# Designing an antibody Fv against a Legionella BON domain-containing protein

Target sequence: MKKLCIPLLSLSLLAGCQSMSGFNSYGQSFAVNGDEQISNAVRTSFSENEILADAPIQVSSDHGVVTLSGYVKKIRQADVAEQIASRVNGVKTVENRIIIRK

Starting Fv, with heavy chain (HC) and light chain (LC) each numbered sequentially: VH: QVQLVESGPGLVQPSQSLSITCTVSGFPFTKYGYHWVRQSPGKGLEWLGVIGIDGSTIYNAAFISRLSITKDNSKSQVFFKMNSLQPNDTAVYYCDREDQYVAVIDYWGQGTLVTVSA VL: DVLMTQSPLSLPVSLGDQASISCRSSQTLLDSKGDSLVEWYLQKPGQSPKLLIYKASHEDYGVPDRFSGSGSGTDFTLKISRVEAEDLGVYYCFQSRHLPLTFGGGTKLEIK

Predicted structure:
């Protein structure tokens, strides 16, 4: 039995399975800024999502451990943010510290 | 605007096959999974099966011998086929979207009534 | 199959009342991450169901703040702090932890 991915009971096959895009280029000399590149990619992905684009979510990365913080009005925003961040190339884990403030 | 519109035959004779087409608009079809659910007065809401983003399927074991779910990404359409209908298969049939991030059914289609004559 | 039992079957209210709807499962709905895989849907008359709550207590985007979900494992509750006319209809709980996925029988929220 393999597997790289475990489908959830709700059968979404995107849960972490497709985060492995081996992307290296000359620009990766910014590996000194690998965490900054990760943080920027996460922020860009948030700006492209309809419910996250204007949400005040703070992003930091430390050796691929991404911490999400700040405030959102709805918990779905925090849940979607965690899932999007976990799929960014270079992210090892996501620590979701977003506060729901209605 | 998110829309899922089921188009089916309305009336089906006993022992015949049912085919329903779900046409999707207002969102990227290929980024979501699709469930089929039916609603009848006698049995309430019943989950029938799902087709995932990658085209893999899981069916409710009670229906697996007569049920097929497929899709066409180029047409933004999901297809539901069920064989050997009987009068107790009379229901409203829904095509439902599963979100790519939180893995939940977050939008239901309009539903289409299918009546199997007695 | 997991049986989802809702109570009450009918809940008459006046506008502005608090409402509380119960759902119990025949098996635990906890996943390995500690989430309870329970959704709540509202079906207004003549409409398709709409998502309100997922993971027992997580409000969907755009759902009014007066809705809240609670519970873990096998016992779940949906609360409406102040019922409005647009809240009337049939509420369903749904579990996505075990195959086949199953719904509760519904609770009709209606005016006294």
């Amino acid at each position: 039995m393999k597997k790289l991915c475990i489908p959830l009971l709700s059968l979404s096959l995107l849960a972490g399975c497709q985060s492995m895009s081996g992307f290296n280029s000359y620009g990766q000399s910014f590996a000194v800024n690998g965490d900054e590149q990760i943080s920027n990619a996460v922020r860009t992905s948030f700006s492209e999502n309809e419910i996250l684009a204007d949400a005040p979510i703070q992003v930091s990365s430390d050796h691929g451990v991404v911490t999400l913080s700040g405030y959102v009005k709805k918990i779905r925003q925090a849940d979607v943010a965690e899932q999007i961040a976990s799929r960014v190339n270079g992210v090892k884990t996501v620590e979701n510290r977003i506060i729901i403030r209605k | 605007q998110v829309q899922l519109v089921e188009s089916g035959p309305g009336l089906v004779q006993p022992s015949q096959s049912l085919s329903i087409t779900c046409t999707v608009s207002g969102f990227p079809f290929t980024k979501y999974g699709y469930h089929w659910v039916r609603q009848s007065p006698g049995k309430g809401l019943e989950w029938l099966g799902v087709i995932g983003i990658d085209g893999s399927t899981i069916y409710n074991a009670a229906f697996i011998s007569r049920l097929s779910i497929t899709k066409d990404n180029s047409k933004s359409q999901v297809f539901f086929k069920m064989n050997s209908l009987q009068p107790n298969d009379t229901a409203v049939y829904y095509c439902d979207r599963e979100d790519q991030y939180v893995a939940v059914i977050d939008y239901w289609g309009q539903g289409t009534l299918v009546t199997v004559s007695a | 199959d997991v049986l989802m039992t809702q109570s009450p079957l009918s809940l008459p209210v006046s506008l502005g009342d608090q409402a509380s709807i119960s759902c119990r499962s025949s098996q635990t709905l906890l996943d390995s991450k500690g989430d309870s895989l329970v959704e709540w849907y509202l079906q207004k008359p003549g409409q398709s169901p709409k998502l309100l709550i997922y993971k027992a207590s997580h409000e969907d985007y755009g759902v009014p703040d007066r809705f809240s979900g609670s519970g873990s494992g096998t016992d779940f509750t949906l609360k409406i702090s102040r019922v409005e006319a647009e809240d009337l209809g049939v509420y369903y709980c749904f579990q996505s932890r075990h195959l086949p996925l199953t719904f509760g029988g519904g609770t009709k929220l209606e005016i006294k």

All structures and outcomes here are model predictions, and none has been checked by experiment.

## Candidate 1

HC D99 and HC D106, both in CDR-H3, form salt bridges with target R76. Does HC D99->I / HC D106->M reduce predicted binding?

Result: Yes, sharply. The model can no longer place the antibody with confidence. Two hydrophobic side chains probably leave the arginine's positive charge poorly compensated. The starting design remains the current lead.

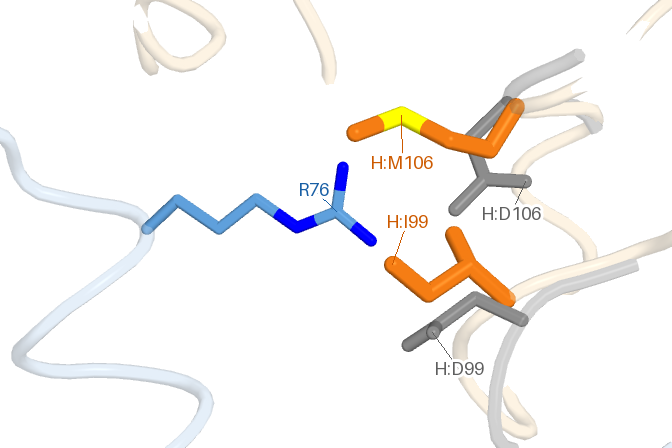
HC D99->I / HC D106->M near target R76, laid onto the earlier pose, with old side chains gray, new ones orange and target residues blue. Only one of the repeated predictions is pictured each time, with dashes for its possible hydrogen bonds; the text goes by what most predictions agree on, which may be fewer bonds.

## Candidate 2

LC Y54, a framework residue, rests against target R76 and D79 and hydrogen-bonds to D79. How does LC Y54->S stack up against the current lead?

Result: Behind it in predicted binding, so it is dropped. No reliable pose emerges. Serine keeps a hydroxyl but is likely too short to fill the space the ring occupies.

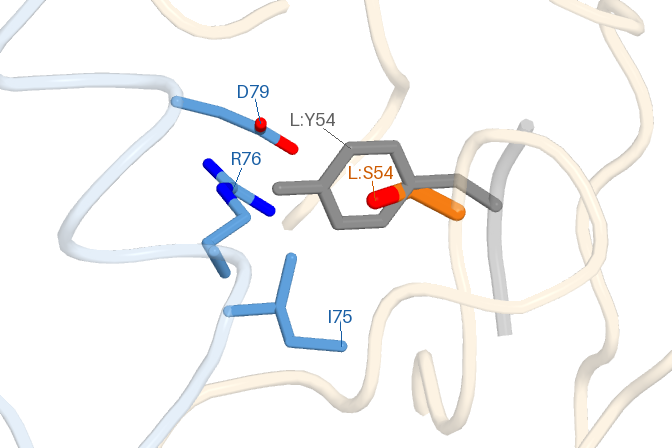
LC Y54->S with target I75, R76 and D79.

## Candidate 3

HC D99->S alters just one of the CDR-H3 aspartates paired with target R76. Is it expected to enhance or reduce affinity?

Result: It is expected to reduce it, and the lead stands. The binding geometry becomes uncertain. Even with HC D106 present, a small polar group seems a poor substitute for this negative charge.

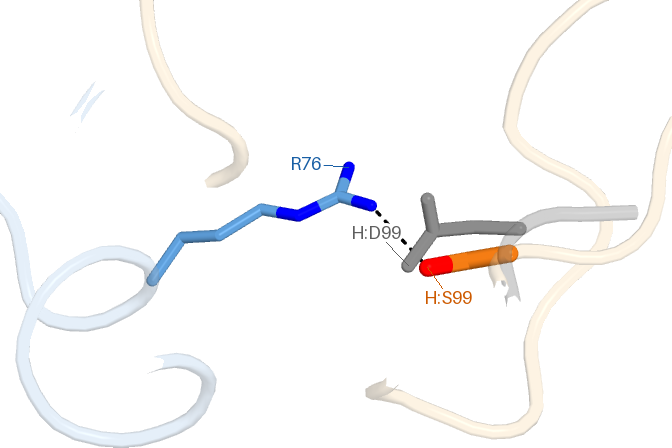
HC D99->S with target R76.

## Candidate 4

LC E59 in CDR-L2 forms a salt bridge with target K102. If LC E59->H were made, would binding suffer?

Result: Yes, predicted binding would suffer badly, and the replacement is discarded. The model finds no convincing arrangement. Histidine is mostly neutral at physiological pH, so it probably cannot satisfy the lysine as an acid does.

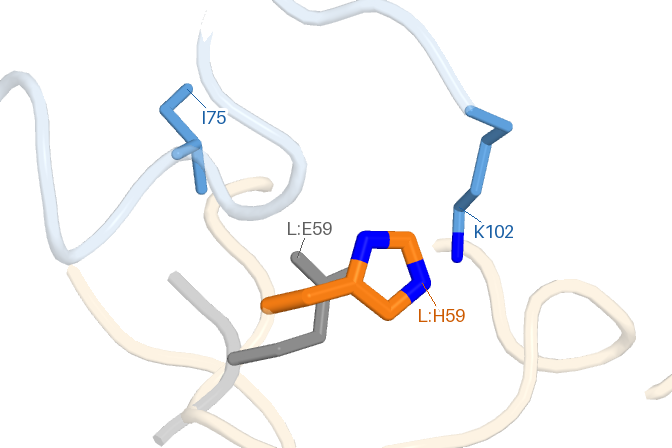
LC E59->H with target I75 and K102.

## Candidate 5

HC A103 in CDR-H3 grazes target L8, while LC H58 in CDR-L2 lies against target I75 and hydrogen-bonds to D79. What does HC A103->G / LC H58->R do to affinity?

Result: No discernible effect is predicted, so the lead is kept. The glycine has no lasting contact, while the arginine stays against I75 and forms a salt bridge with D79. As the pose shifts, HC Q100 gains a hydrogen bond to target R87, and LC Y54 gains one to the R76 backbone but loses its packing on D79. These gains and losses may cancel.

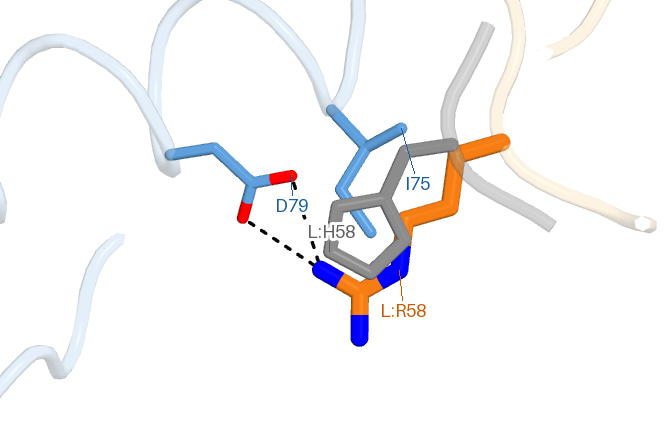
LC H58->R with target I75 and D79.

## Candidate 6

HC I53 in CDR-H2 has no consistent contact with the target. True or false: HC I53->V strengthens binding?

Result: False; predicted binding is essentially unchanged, and the lead stays. The pose moves, but valine also finds no steady partner, which probably explains why losing a methyl group matters little.

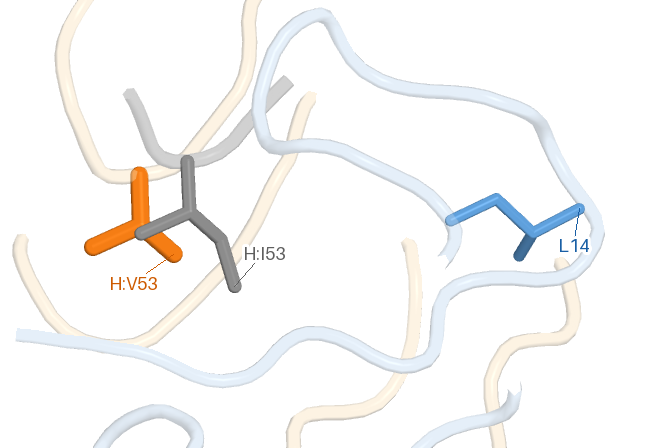
HC I53->V with target L14.

## Candidate 7

HC D54 in CDR-H2 makes no stable contact, whereas HC Y101 in CDR-H3 packs against V80, Q83, I84 and R87 on a target helix. Does HC D54->N / HC Y101->D reduce binding?

Result: Yes, a large loss is predicted, and the pair is rejected. The complex cannot be modelled confidently. A short, charged aspartate should cover valine and isoleucine poorly, though the two replacements cannot be judged separately.

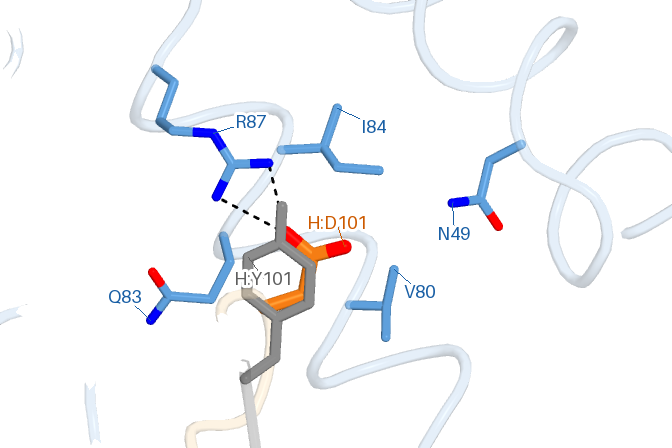
HC Y101->D with target N49, V80, Q83, I84 and R87.

## Candidate 8

HC D54->Y / HC Y101->Q changes the same noncontacting aspartate and helix-packing tyrosine. How does this candidate compare with the current lead?

Result: Far behind in predicted binding, so it is set aside. Again the placement is unreliable. Glutamine is neutral, which suggests that losing the broad aromatic surface matters more than adding a charge, although HC position 54 also changes both times.

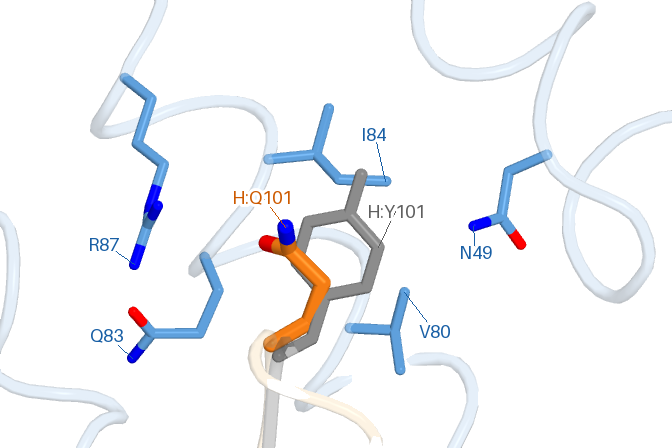
HC Y101->Q with target N49, V80, Q83, I84 and R87.

## Candidate 9

LC Y61 in CDR-L2 nestles against target I51, K74 and Q77, and LC R97 in CDR-L3 leans on target L9. Is LC Y61->K / LC R97->S expected to enhance or reduce affinity?

Result: It is expected to reduce it greatly, and the lead holds. No trustworthy pose is found. Lysine may be repelled by K74 and suit the nonpolar I51 badly, but the serine could also contribute.

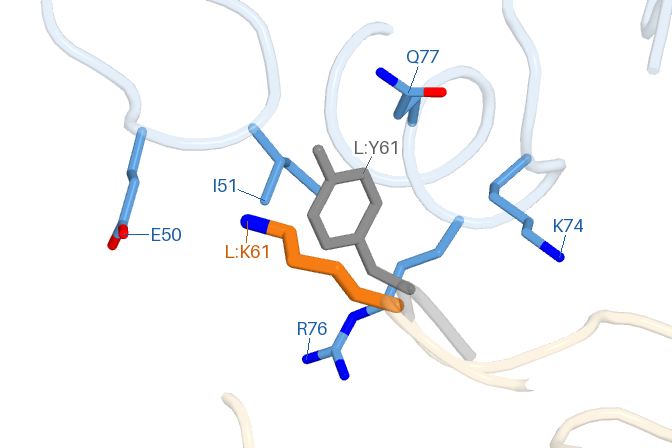
LC Y61->K, laid onto the earlier pose, with target E50, I51, K74, R76 and Q77.

## Candidate 10

HC D54 lacks a regular partner, while HC D99 pairs with target R76. Would binding suffer with HC D54->S / HC D99->V?

Result: Yes, severely, according to the prediction, and neither is kept. The model cannot settle on a binding mode. Every candidate lacking HC D99 has fallen behind, making the lost salt bridge a likely cause.

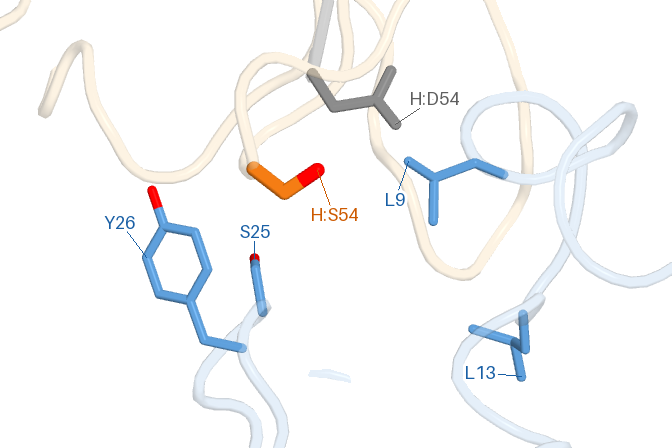
HC D54->S with target L9, L13, S25 and Y26.

## Candidate 11

LC R97 packs against target L9. What is the effect of LC R97->F alone on affinity?

Result: Little or none is predicted, so the lead is unchanged. The pose shifts, and the phenylalanine only brushes target L8. The arginine appears dispensable, which points tentatively to LC Y61->K as the trouble in candidate 9.

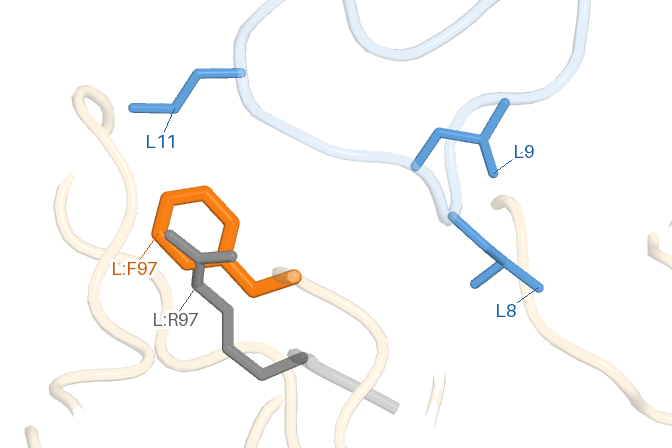
LC R97->F with target L8, L9 and L11.

## Candidate 12

HC I58 in CDR-H2 touches target L11, and LC D60 in CDR-L2 both packs and forms a salt bridge with target R76. True or false: HC I58->K / LC D60->N strengthens binding?

Result: True; predicted binding improves greatly, and this becomes the current lead. The lysine has no persistent contact, the asparagine hydrogen-bonds to R76, and in the shifted pose LC E59 gains a backbone-to-backbone hydrogen bond with R76.

With HC D99 and HC D106 already serving that arginine, a third acid may be unnecessary. Still, the contacts do not fully explain so large a gain, and neither replacement can take the credit alone.

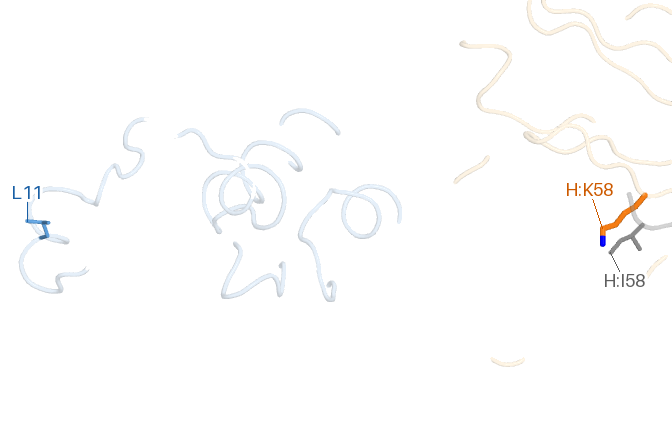
HC I58->K with target L11.

## Candidate 13

In the new lead, HC D106 lies against target R76 and forms a salt bridge with it, while neighbouring HC Y107 just reaches target E50. Does HC D106->R / HC Y107->I reduce binding?

Result: Yes, predicted binding falls steeply, and the pair is dropped. The new arginine packs against R76, putting like charges together, and the isoleucine has no steady contact. The pose shifts, costing HC Y101 its packing on target R87 and LC E59 its backbone bond to R76. HC R97 is no longer close to R76, but that relief seems insufficient. Charge reversal is the likeliest culprit.

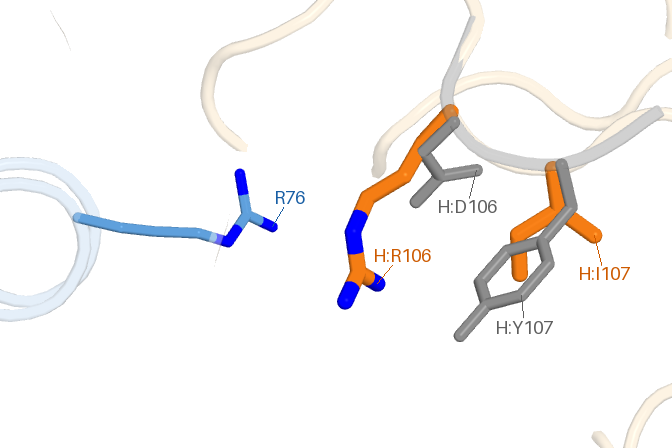
HC D106->R / HC Y107->I near target R76, with the old binder laid onto the new pose.

## Candidate 14

LC Y61 packs against target I51, K74 and Q77. How does LC Y61->M measure up to the current lead?

Result: Ahead of it in predicted binding, so it takes over as lead. Methionine keeps all three contacts and adds target R76, although LC E59 loses its backbone bond to that residue. A flexible, uncharged side chain may fit among these residues better than a rigid ring, without the charge that lysine brings.

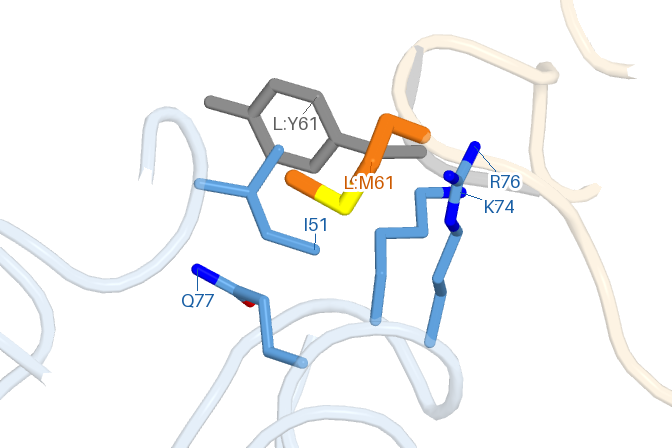
LC Y61->M with target I51, K74, R76 and Q77, the old binder laid onto the new pose.

## Candidate 15

LC Y54 packs against target R76 and D79 and hydrogen-bonds to D79, while LC E59 now only skims target I75 and R76. Is LC Y54->F / LC E59->D expected to enhance or reduce affinity?

Result: It is expected to enhance it, and both replacements carry forward. Phenylalanine keeps the packing but gives up the hydrogen bond. Aspartate packs against target K74, forms salt bridges with K74 and K102, hydrogen-bonds to the I75 backbone and restores the backbone-to-backbone bond with R76.

The shorter acid appears better placed, though it is not tested alone. Set beside candidate 2, this suggests that the ring at LC position 54 matters more than its hydroxyl.

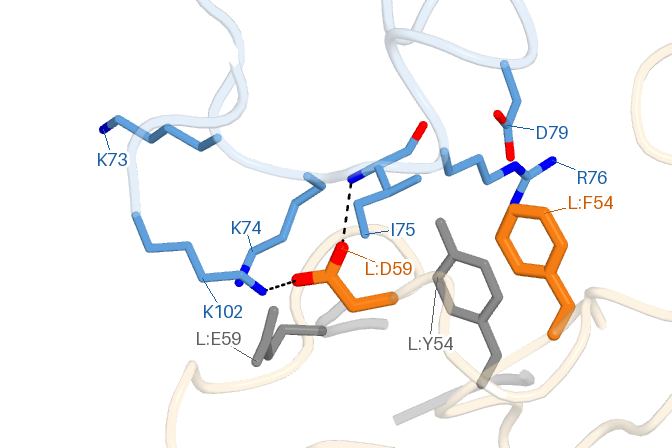
LC Y54->F / LC E59->D with target K73, K74, I75, R76, D79 and K102.

## Candidate 16

Neither HC E98 in CDR-H3 nor LC S96 in CDR-L3 touches the target consistently. If HC E98->Q / LC S96->V were made, would binding suffer?

Result: No, it is predicted to hold steady, and the lead is retained. Neither new residue engages the target, which may explain the indifference. The pose shifts and HC Q100 loses a hydrogen bond to target R87, at no evident cost.

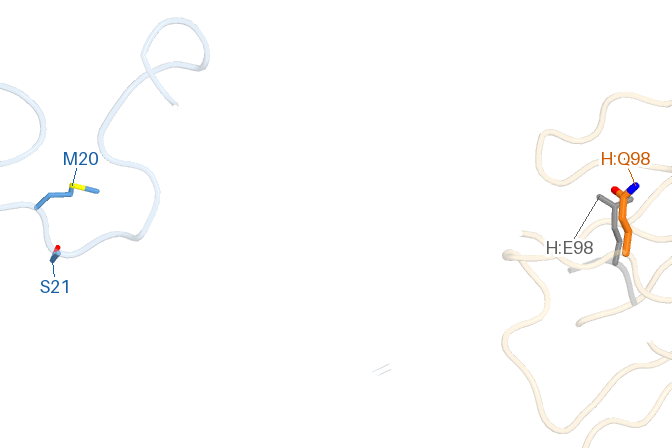
HC E98->Q with target M20 and S21.

## What this target wants from a binder

Candidate 15 is the best overall, with a confidently modelled interface and predicted binding far better than at the start. It carries HC I58->K / LC Y54->F / LC E59->D / LC D60->N / LC Y61->M.

Final sequence: VH: QVQLVESGPGLVQPSQSLSITCTVSGFPFTKYGYHWVRQSPGKGLEWLGVIGIDGSTKYNAAFISRLSITKDNSKSQVFFKMNSLQPNDTAVYYCDREDQYVAVIDYWGQGTLVTVSA VL: DVLMTQSPLSLPVSLGDQASISCRSSQTLLDSKGDSLVEWYLQKPGQSPKLLIFKASHDNMGVPDRFSGSGSGTDFTLKISRVEAEDLGVYYCFQSRHLPLTFGGGTKLEIK

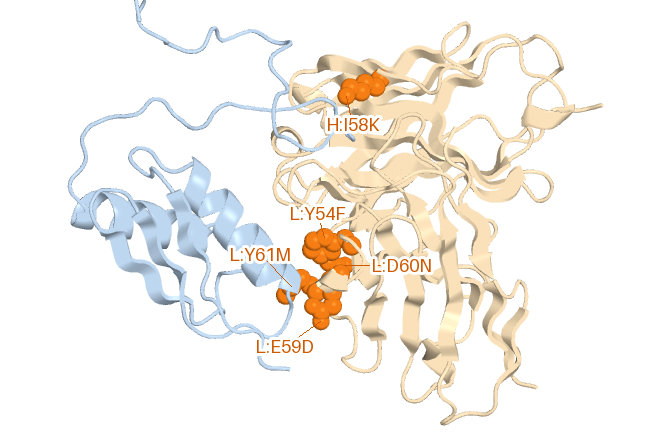
The final complex, with the target pale blue, the binder pale orange and side chains that differ from the start as orange spheres.

The predictions favor an interface centred on target R76, with acids at HC 99 and HC 106 and room for a neutral hydrogen-bonding residue at LC 60. They also favor a short acid at LC 59, reaching target K74 and K102 alongside LC D65, while the LC V63 backbone bonds to K74.

Along the target helix, the favored designs keep aromatic rings at HC 101, over V80, Q83, I84 and R87, and at LC 54, against R76 and D79. LC 58 supplies a polar partner for D79, and LC 61 does best with flexible, nonpolar methionine beside target I51. Contacts with target L9 and L11 appear optional.

The predictions argue against removing the acids at HC 99, HC 106 or LC 59, exchanging either ring for a smaller polar side chain, or adding positive charge beside target K74 and R76.